# A helical minibinder against bacterial SdhE

The binder covered a mostly helical surface of the FAD assembly factor SdhE, where leucines and valines lie among charged side chains, flanked by short loops and the C-terminal tail. In bacteria, SdhE helps attach FAD to succinate dehydrogenase.

Target sequence: MEHDLIVNHLTKLHWACRRGMLELDVLLGNFLKEAYPGLPVEEKKIFVELLECADTDLFAWLLGQEKPAEGKFAKITEAIRCHAQSRVQL

Starting binder, 71 residues in three helices: SPQEEKDEQWLTALIMLLIQHSKELAKIKGLPKAARAERRRARRTAIRHLKKVKSPRVKRTIIRKYRRLQQ

Folding the sequences together gives this model.
Amino acid sequence: MEHDLIVNHLTKLHWACRRGMLELDVLLGNFLKEAYPGLPVEEKKIFVELLECADTDLFAWLLGQEKPAEGKFAKITEAIRCHAQSRVQL
Amino acid sequence: SPQEEKDEQWLTALIMLLIQHSKELAKIKGLPKAARAERRRARRTAIRHLKKVKSPRVKRTIIRKYRRLQQ
């Protein structure tokens, strides 16, 4: 029962991470797979909210290194970028 | 400048991420058409960003570490 809910939740999140821009798809997809499971619930909720933002905002914040318009996204966008950098160290 | 160094570090990380993604897709046997297209797209996207790298030394390092983007 609980395993089915987790699988369905992650599947829905996986699709939400597919933005059609490859840079975003890779950044968000890797983060969802590798970092998201370990986040505190509060940060998980903020990540889900981030996925509701427009592609142009996500591009500016994650790829363009611009400060997010809403301060609540500052920590999660930095975490996504840091995860990307740590991942390629390998 | 410190800001230019940080910008180039991020661009390098992005290029390496795209190359890594392409290589991970290449490991799949019987790769579906959509995944083959994504592998090619990842290589093209990585090359597009590589052209933005200003330091010839950094550019050579990226190419050397990941064995030419066009393979």

All structures and binding outcomes here were predicted by computer, and none was measured. At each step a script mutated the parent sequence, meaning the best binder so far, and the variant was compared with that parent.

## The face formed by helices 1 and 2

Step 1 combined L14R, E24I and R48E. Binder Leu14 had rested against target Glu23 and Leu63, while Glu24 and Arg48 formed salt bridges with target Arg87 and Glu23, respectively. The result was a large predicted loss. Arg14 paired with target Glu23, but both original bridges disappeared. Putting a charge on a greasy patch and an acid near Glu23 may both have cost something.

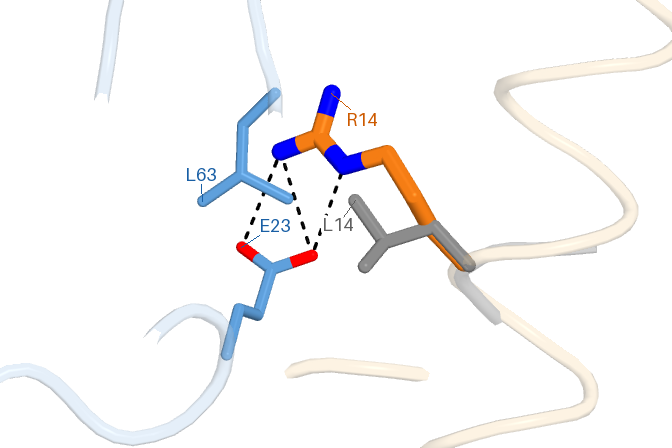
L14R beside target Glu23 and Leu63, with the old side chain gray, the new one orange and target residues blue. Each close-up shows one of several predicted models, with close polar atoms joined by dashes; only those that persist from model to model count as bonds in the text.

Step 2 made L17I and A42G. Leu17, in helix 1, had lain against target Val26, Leu27 and Val88; Ala42, in helix 2, only grazed target Leu22. The pair was predicted to diminish binding. Ile17 kept Val26 and reached target Ala84, but lost Leu27 and Val88. Its branched shape may have fitted less well, or glycine may have loosened helix 2.

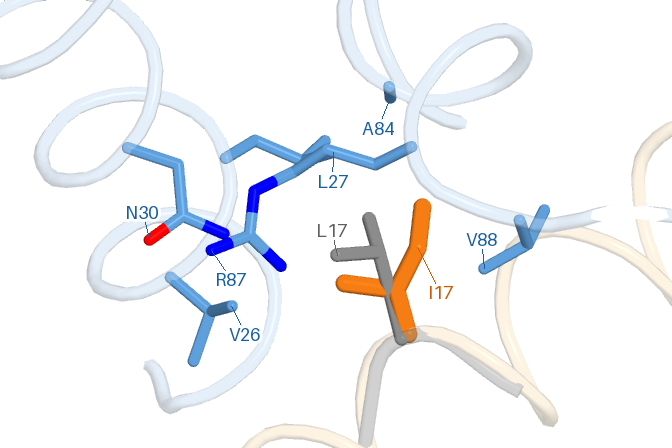
L17I among target Val26, Leu27, Ala84 and Val88.

Step 3 tested W10A alone, removing a helix 1 ring that spanned target Leu27, Gln65, Arg81, Ala84 and Gln85. This was predicted to be very harmful, and the binder could no longer be placed reliably. The starting design apparently depended on that broad contact.

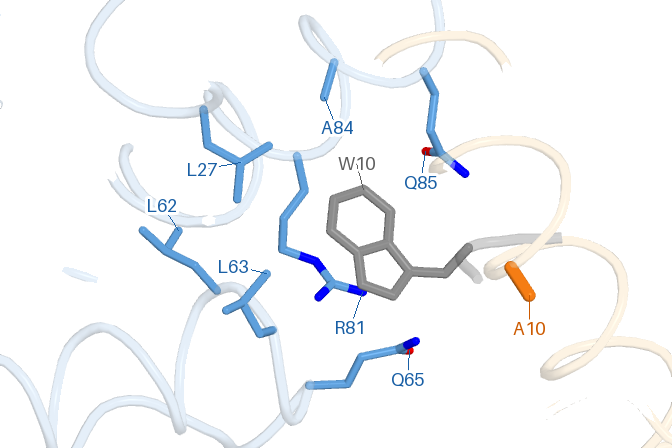
W10A laid onto the parent's pose, near target Leu27, Gln65, Arg81 and Gln85.

Step 4 brought together M16T, E24W and R41M. Binder Met16 had touched target Val88, Glu24 had paired with target Arg87, and Arg41 had lain on target Leu22 while hydrogen bonding to the Gly20 backbone. A large predicted loss followed. Thr16 and Met41 kept the nonpolar contacts, but Trp24 found no stable partner. Losing the salt bridge and the backbone bond plausibly contributed.

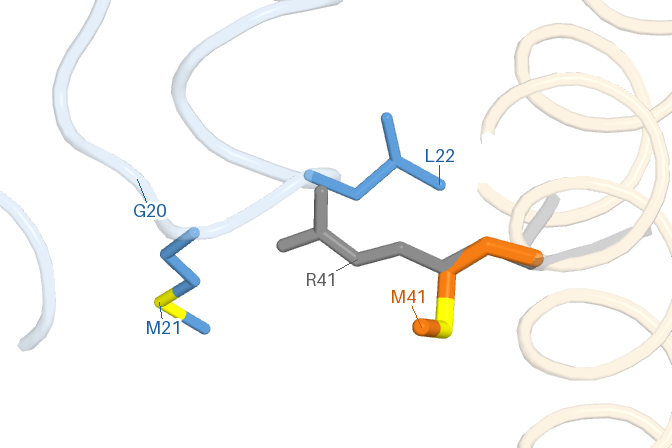
R41M beside target Gly20, Met21 and Leu22.

Step 5 introduced L17N, replacing the leucine that met target Val26, Leu27 and Val88. It was predicted to boost binding and became the parent sequence. Asn17 hydrogen bonded to target Arg87 and the Ala84 backbone, while binder Leu14 picked up Leu27 and binder Gln20 lost its bond to Arg87. A site that looked hydrophobic thus offered polar partners, which a short amide seems well suited to reach.

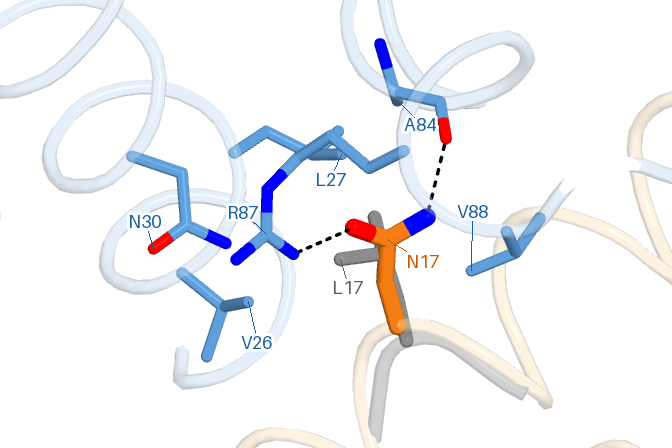
L17N among target Val26, Leu27, Ala84 and Arg87.

## Helix 1 near target Leu63 and Arg81

Step 6 combined P2E, W10A and H21Y. Binder Pro2 had no lasting contact, Trp10 covered target Leu27, Arg81, Ala84 and Gln85, and His21 touched target Val26. Together they were predicted to be harmful. Glu2 stayed free and Tyr21 added target Leu22, but Ala10 only brushed the surface, and binder Leu14 lost target Leu27. The added contact probably could not make up for the missing ring.

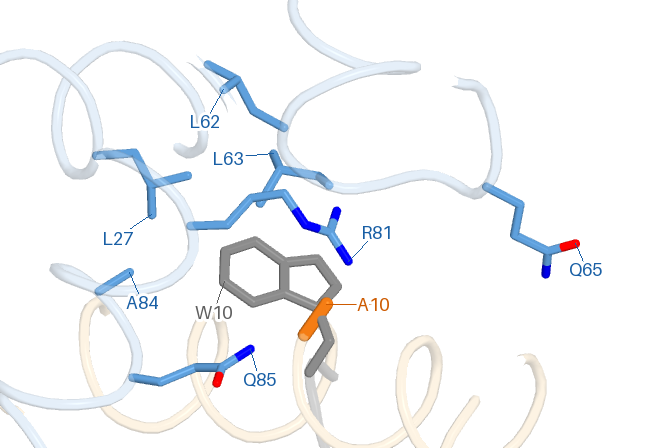
W10A near target Leu27, Leu63, Arg81 and Gln85.

In step 7, W10D put an acid in place of the same ring over target Leu27, Arg81, Ala84 and Gln85. It was predicted to diminish binding sharply, leaving no dependable model of the complex. Despite the nearby Arg81, aspartate probably suited this partly nonpolar site poorly, and it is also a weak helix former.

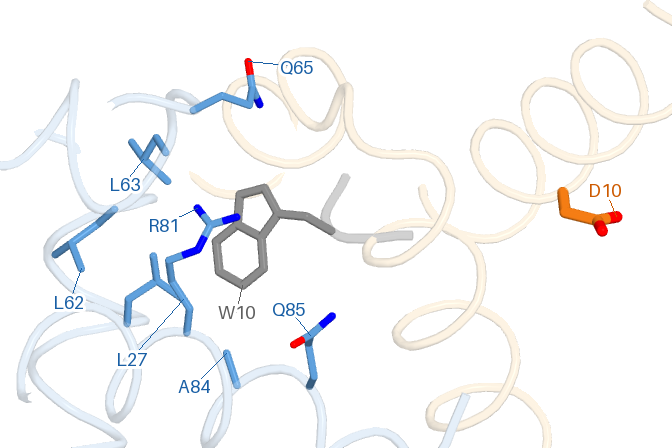
W10D laid onto the parent's pose, near target Leu27, Leu63 and Arg81.

Step 8 made D7Q, W10A and T12V. Binder Asp7 had skimmed target Gln65, Trp10 still held its broad patch, and Thr12 touched target Leu90. The set gave a predicted gain and was carried forward. Gln7 lay along target Gly64 and Gln65 and hydrogen bonded to the Gly64 backbone, Ala10 settled against target Leu63 and Arg81, and Val12 kept Leu90. Binder Leu14 gained target Phe59, although Glu24 lost its bridge to target Arg87. Helix 1 may have reseated so that alanine fitted, with the new loop contacts compensating for the ring. No single mutation can take the credit.

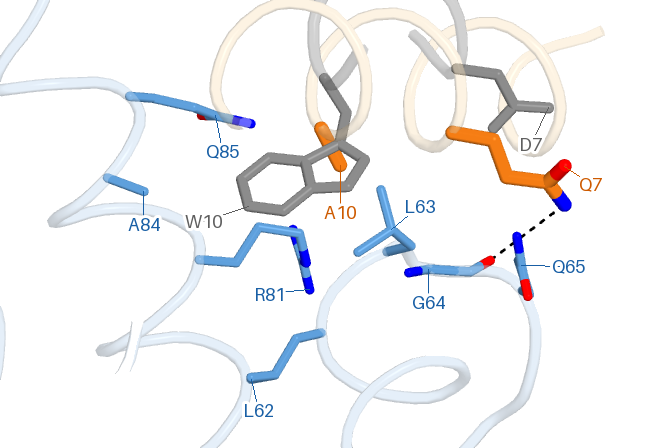
W10A and D7Q beside target Leu63, Gly64, Gln65 and Arg81.

Step 9 tried A10G, E38D and I62F. Binder Ala10 had sat against target Leu63 and Arg81, Glu38 against target Leu22, and Ile62, in helix 3, against target Leu90. Binding was predicted to diminish. Gly10 made only glancing contact, Asp38 and Phe62 had no consistent partners, and binder Gln7 let go of target Gly64. Weaker packing at all three sites may have added up.

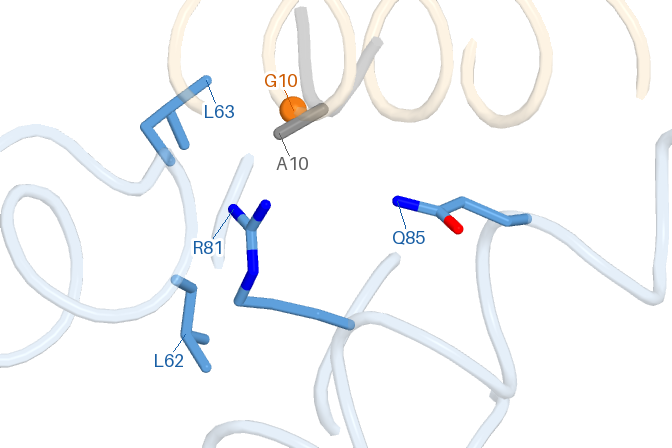
A10G near target Leu63 and Arg81.

Step 10 involved A10V, A42G and V58A. Binder Ala10 had met target Leu63 and Arg81, Ala42 lay just within reach of target Leu22, and Val58 touched target Leu90. This brought a predicted loss. Val10 retained only Leu63, Ala58 lost Leu90, and binder Gln7 moved its backbone hydrogen bond from target Gly64 to Leu63. Valine may have nudged helix 1 aside, though the other mutations could equally be responsible.

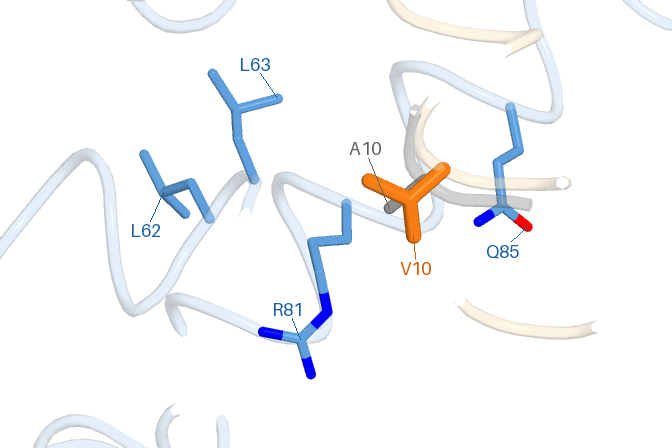
A10V near target Leu63 and Arg81.

## The central patch and the target's tail

Step 11 combined L14Y, L18F and R41K. Binder Leu14 had nestled among target Glu23, Leu27, Phe59 and Leu63. Leu18 and Arg41 both touched target Leu22, and Arg41 also bonded to the Gly20 backbone. The predicted loss was severe, with no trustworthy placement of the binder. The aromatic rings may have crowded the patch, and lysine may not have reproduced arginine's hydrogen bond.

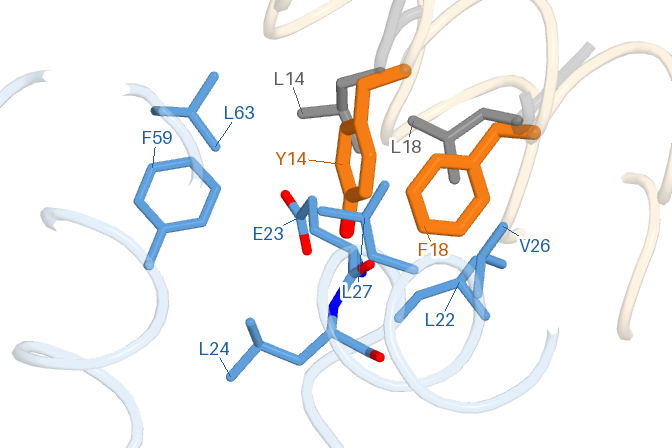
L14Y and L18F laid onto the parent's pose, near target Leu22, Glu23, Leu27, Phe59 and Leu63.

Step 12 made T61I, at a helix 3 residue touching target Leu90. The mutation was predicted to be harmless but offered no clear gain, so the parent stayed. Ile61 kept the same contact, suggesting that either branched side chain could serve there.

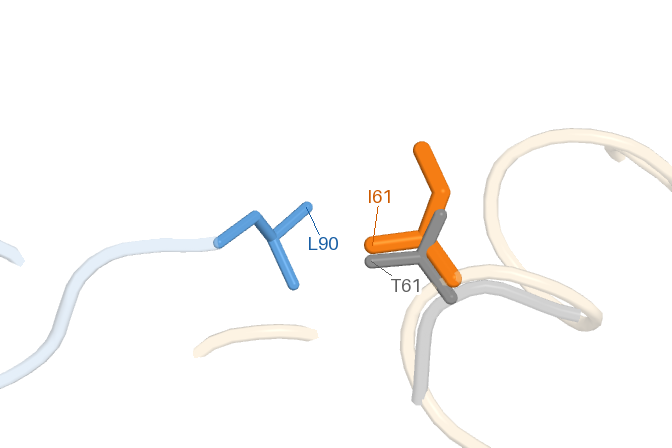
T61I beside target Leu90.

Step 13 joined A10E, L11G and N17W. Binder Ala10 had contacted target Leu63 and Arg81, Leu11 lightly touched Leu63, and Asn17 bonded to target Ala84 and Arg87. The trio was predicted to be very harmful, and the binding mode became uncertain. Tryptophan could hardly have kept the amide's bonds, while an acid at 10 and a glycine within the helix were further possible liabilities.

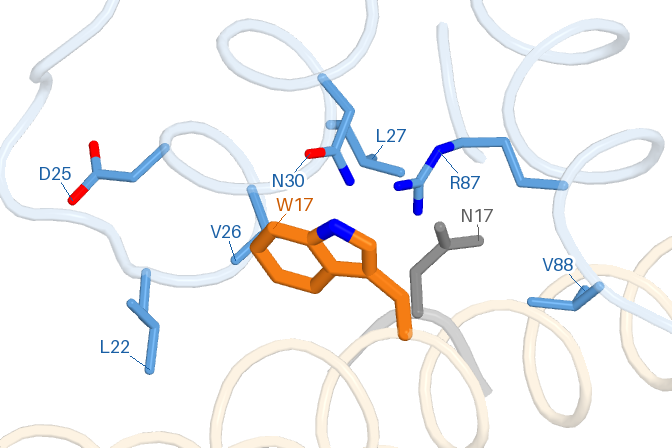
N17W laid onto the parent's pose, near target Val26, Leu27, Arg87 and Val88.

Step 14 changed helix 3 with I62L and Y66I. Binder Ile62 had touched target Leu90, whereas Tyr66 had no persistent target contact. The pair was predicted to be helpful and became the parent sequence. Leu62 kept Leu90 and Ile66 stayed off the target. Binder Asn17 packed closer to target Arg87, but other contacts faded, including that of binder Leu14 with target Leu63. The contacts do not explain the gain; better packing within the binder is one possibility.

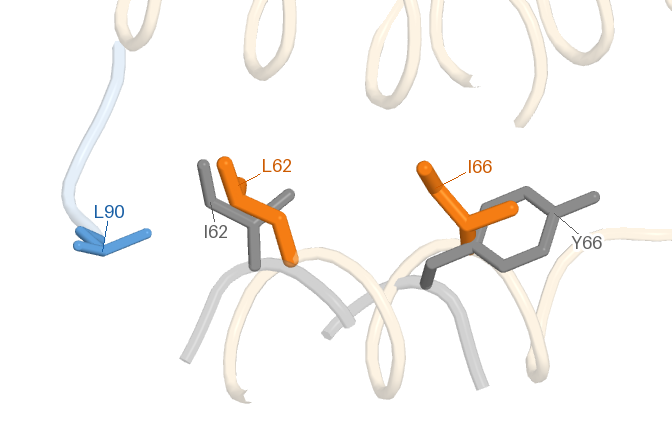
I62L and Y66I, with target Leu90.

Step 15 tested M16R, where the methionine had lain across target Val88 and Leu90. Predicted binding was essentially unchanged, and the mutation was not kept. Arg16 still touched Val88, presumably through its aliphatic stem, but Leu90 lost contact with it and with binder Val58, Thr61 and Leu62. Binder His49 gained target Phe59. The tip of the tail may therefore contribute little, or the new contact may have offset its loss.

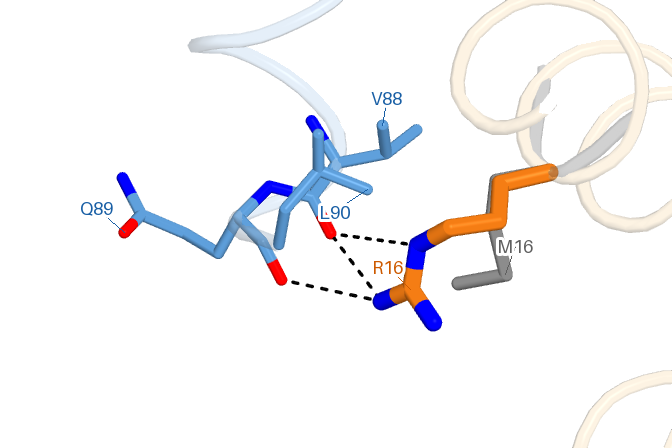
M16R beside target Val88, Gln89 and Leu90.

## Around target Leu22 and Glu78

Step 16 made E38W and A42V in helix 2. Glu38 had formed a salt bridge with target Arg18 and touched target Leu22, which Ala42 scarcely reached. The outcome was a predicted loss. Both new side chains met Leu22, but the bridge was gone and binder Leu18 shifted from Leu22 to target Val26. Extra nonpolar bulk apparently did not replace the charge pair.

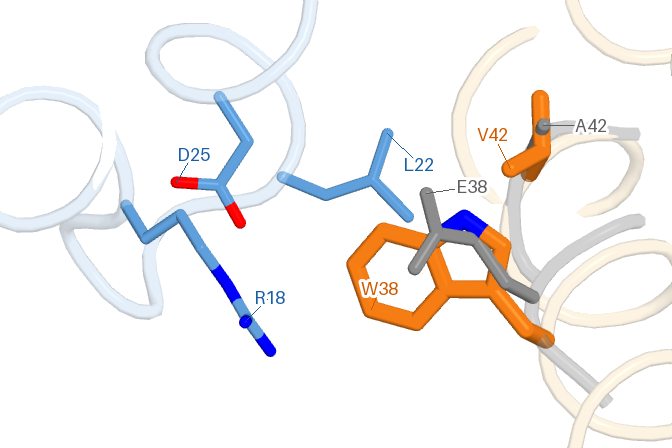
E38W and A42V near target Arg18, Leu22 and Asp25.

Step 17 introduced K6Y in helix 1. Lys6 had paired with target Glu78 while lying against the like-charged Arg81. The swap was predicted to be neutral and was not adopted. Tyr6 hydrogen bonded to both residues and rested on target Gly64 and Arg81. Relief of charge repulsion may have roughly balanced the lost salt bridge.

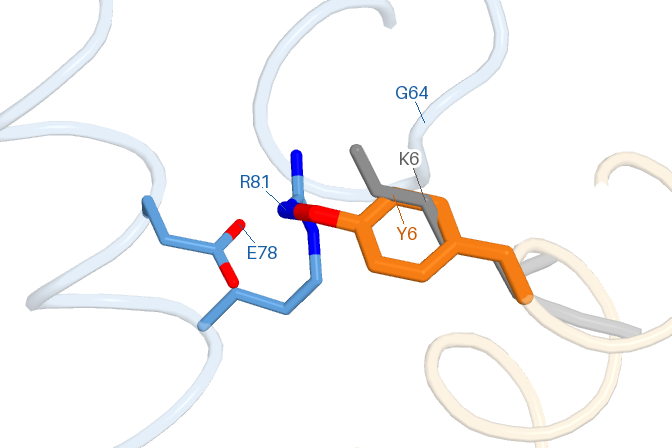
K6Y among target Gly64, Glu78 and Arg81.

## The resulting complex

The best design came from step 14 and carried D7Q, W10A, T12V, L17N, I62L and Y66I. It showed a large predicted gain over the starting binder, with a confidently modelled interface.

Final sequence: SPQEEKQEQALVALIMNLIQHSKELAKIKGLPKAARAERRRARRTAIRHLKKVKSPRVKRTLIRKIRRLQQ

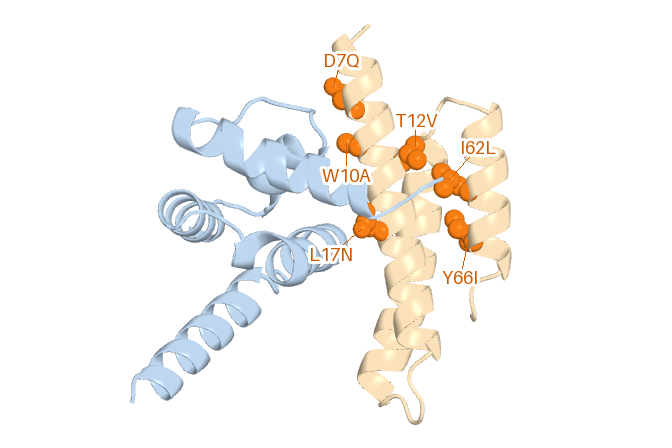
The whole final complex, with the target pale blue, the binder pale orange and side chains that differ from the start as orange spheres.

## What SdhE wants from a binder

The predictions favored a helix 1 with leucines at 14 and 18, over target Leu27, Phe59 and Leu22, and asparagine at 17, bonding to target Arg87 and the Ala84 backbone. Asn17 was the only improvement isolated by a single mutation. Position 10 depended on its neighbors: tryptophan mattered at first, and alanine was favored only alongside Gln7 and Val12.

On helix 2, the favored designs kept Glu38 opposite target Arg18, Arg41 at the Gly20 backbone, and Arg48 and His49 at target Glu23. Helix 3 offered mostly nonpolar side chains to target Leu90, while binder positions 6, 16 and 61 tolerated substitution.

The predictions argued against acids at binder position 10, charge at 14, aromatic bulk at 14, 17 and 18, glycine within the helices, and removal of helix 2's polar contacts. Most of these warnings came from combined mutations, so the cost of each one remains uncertain.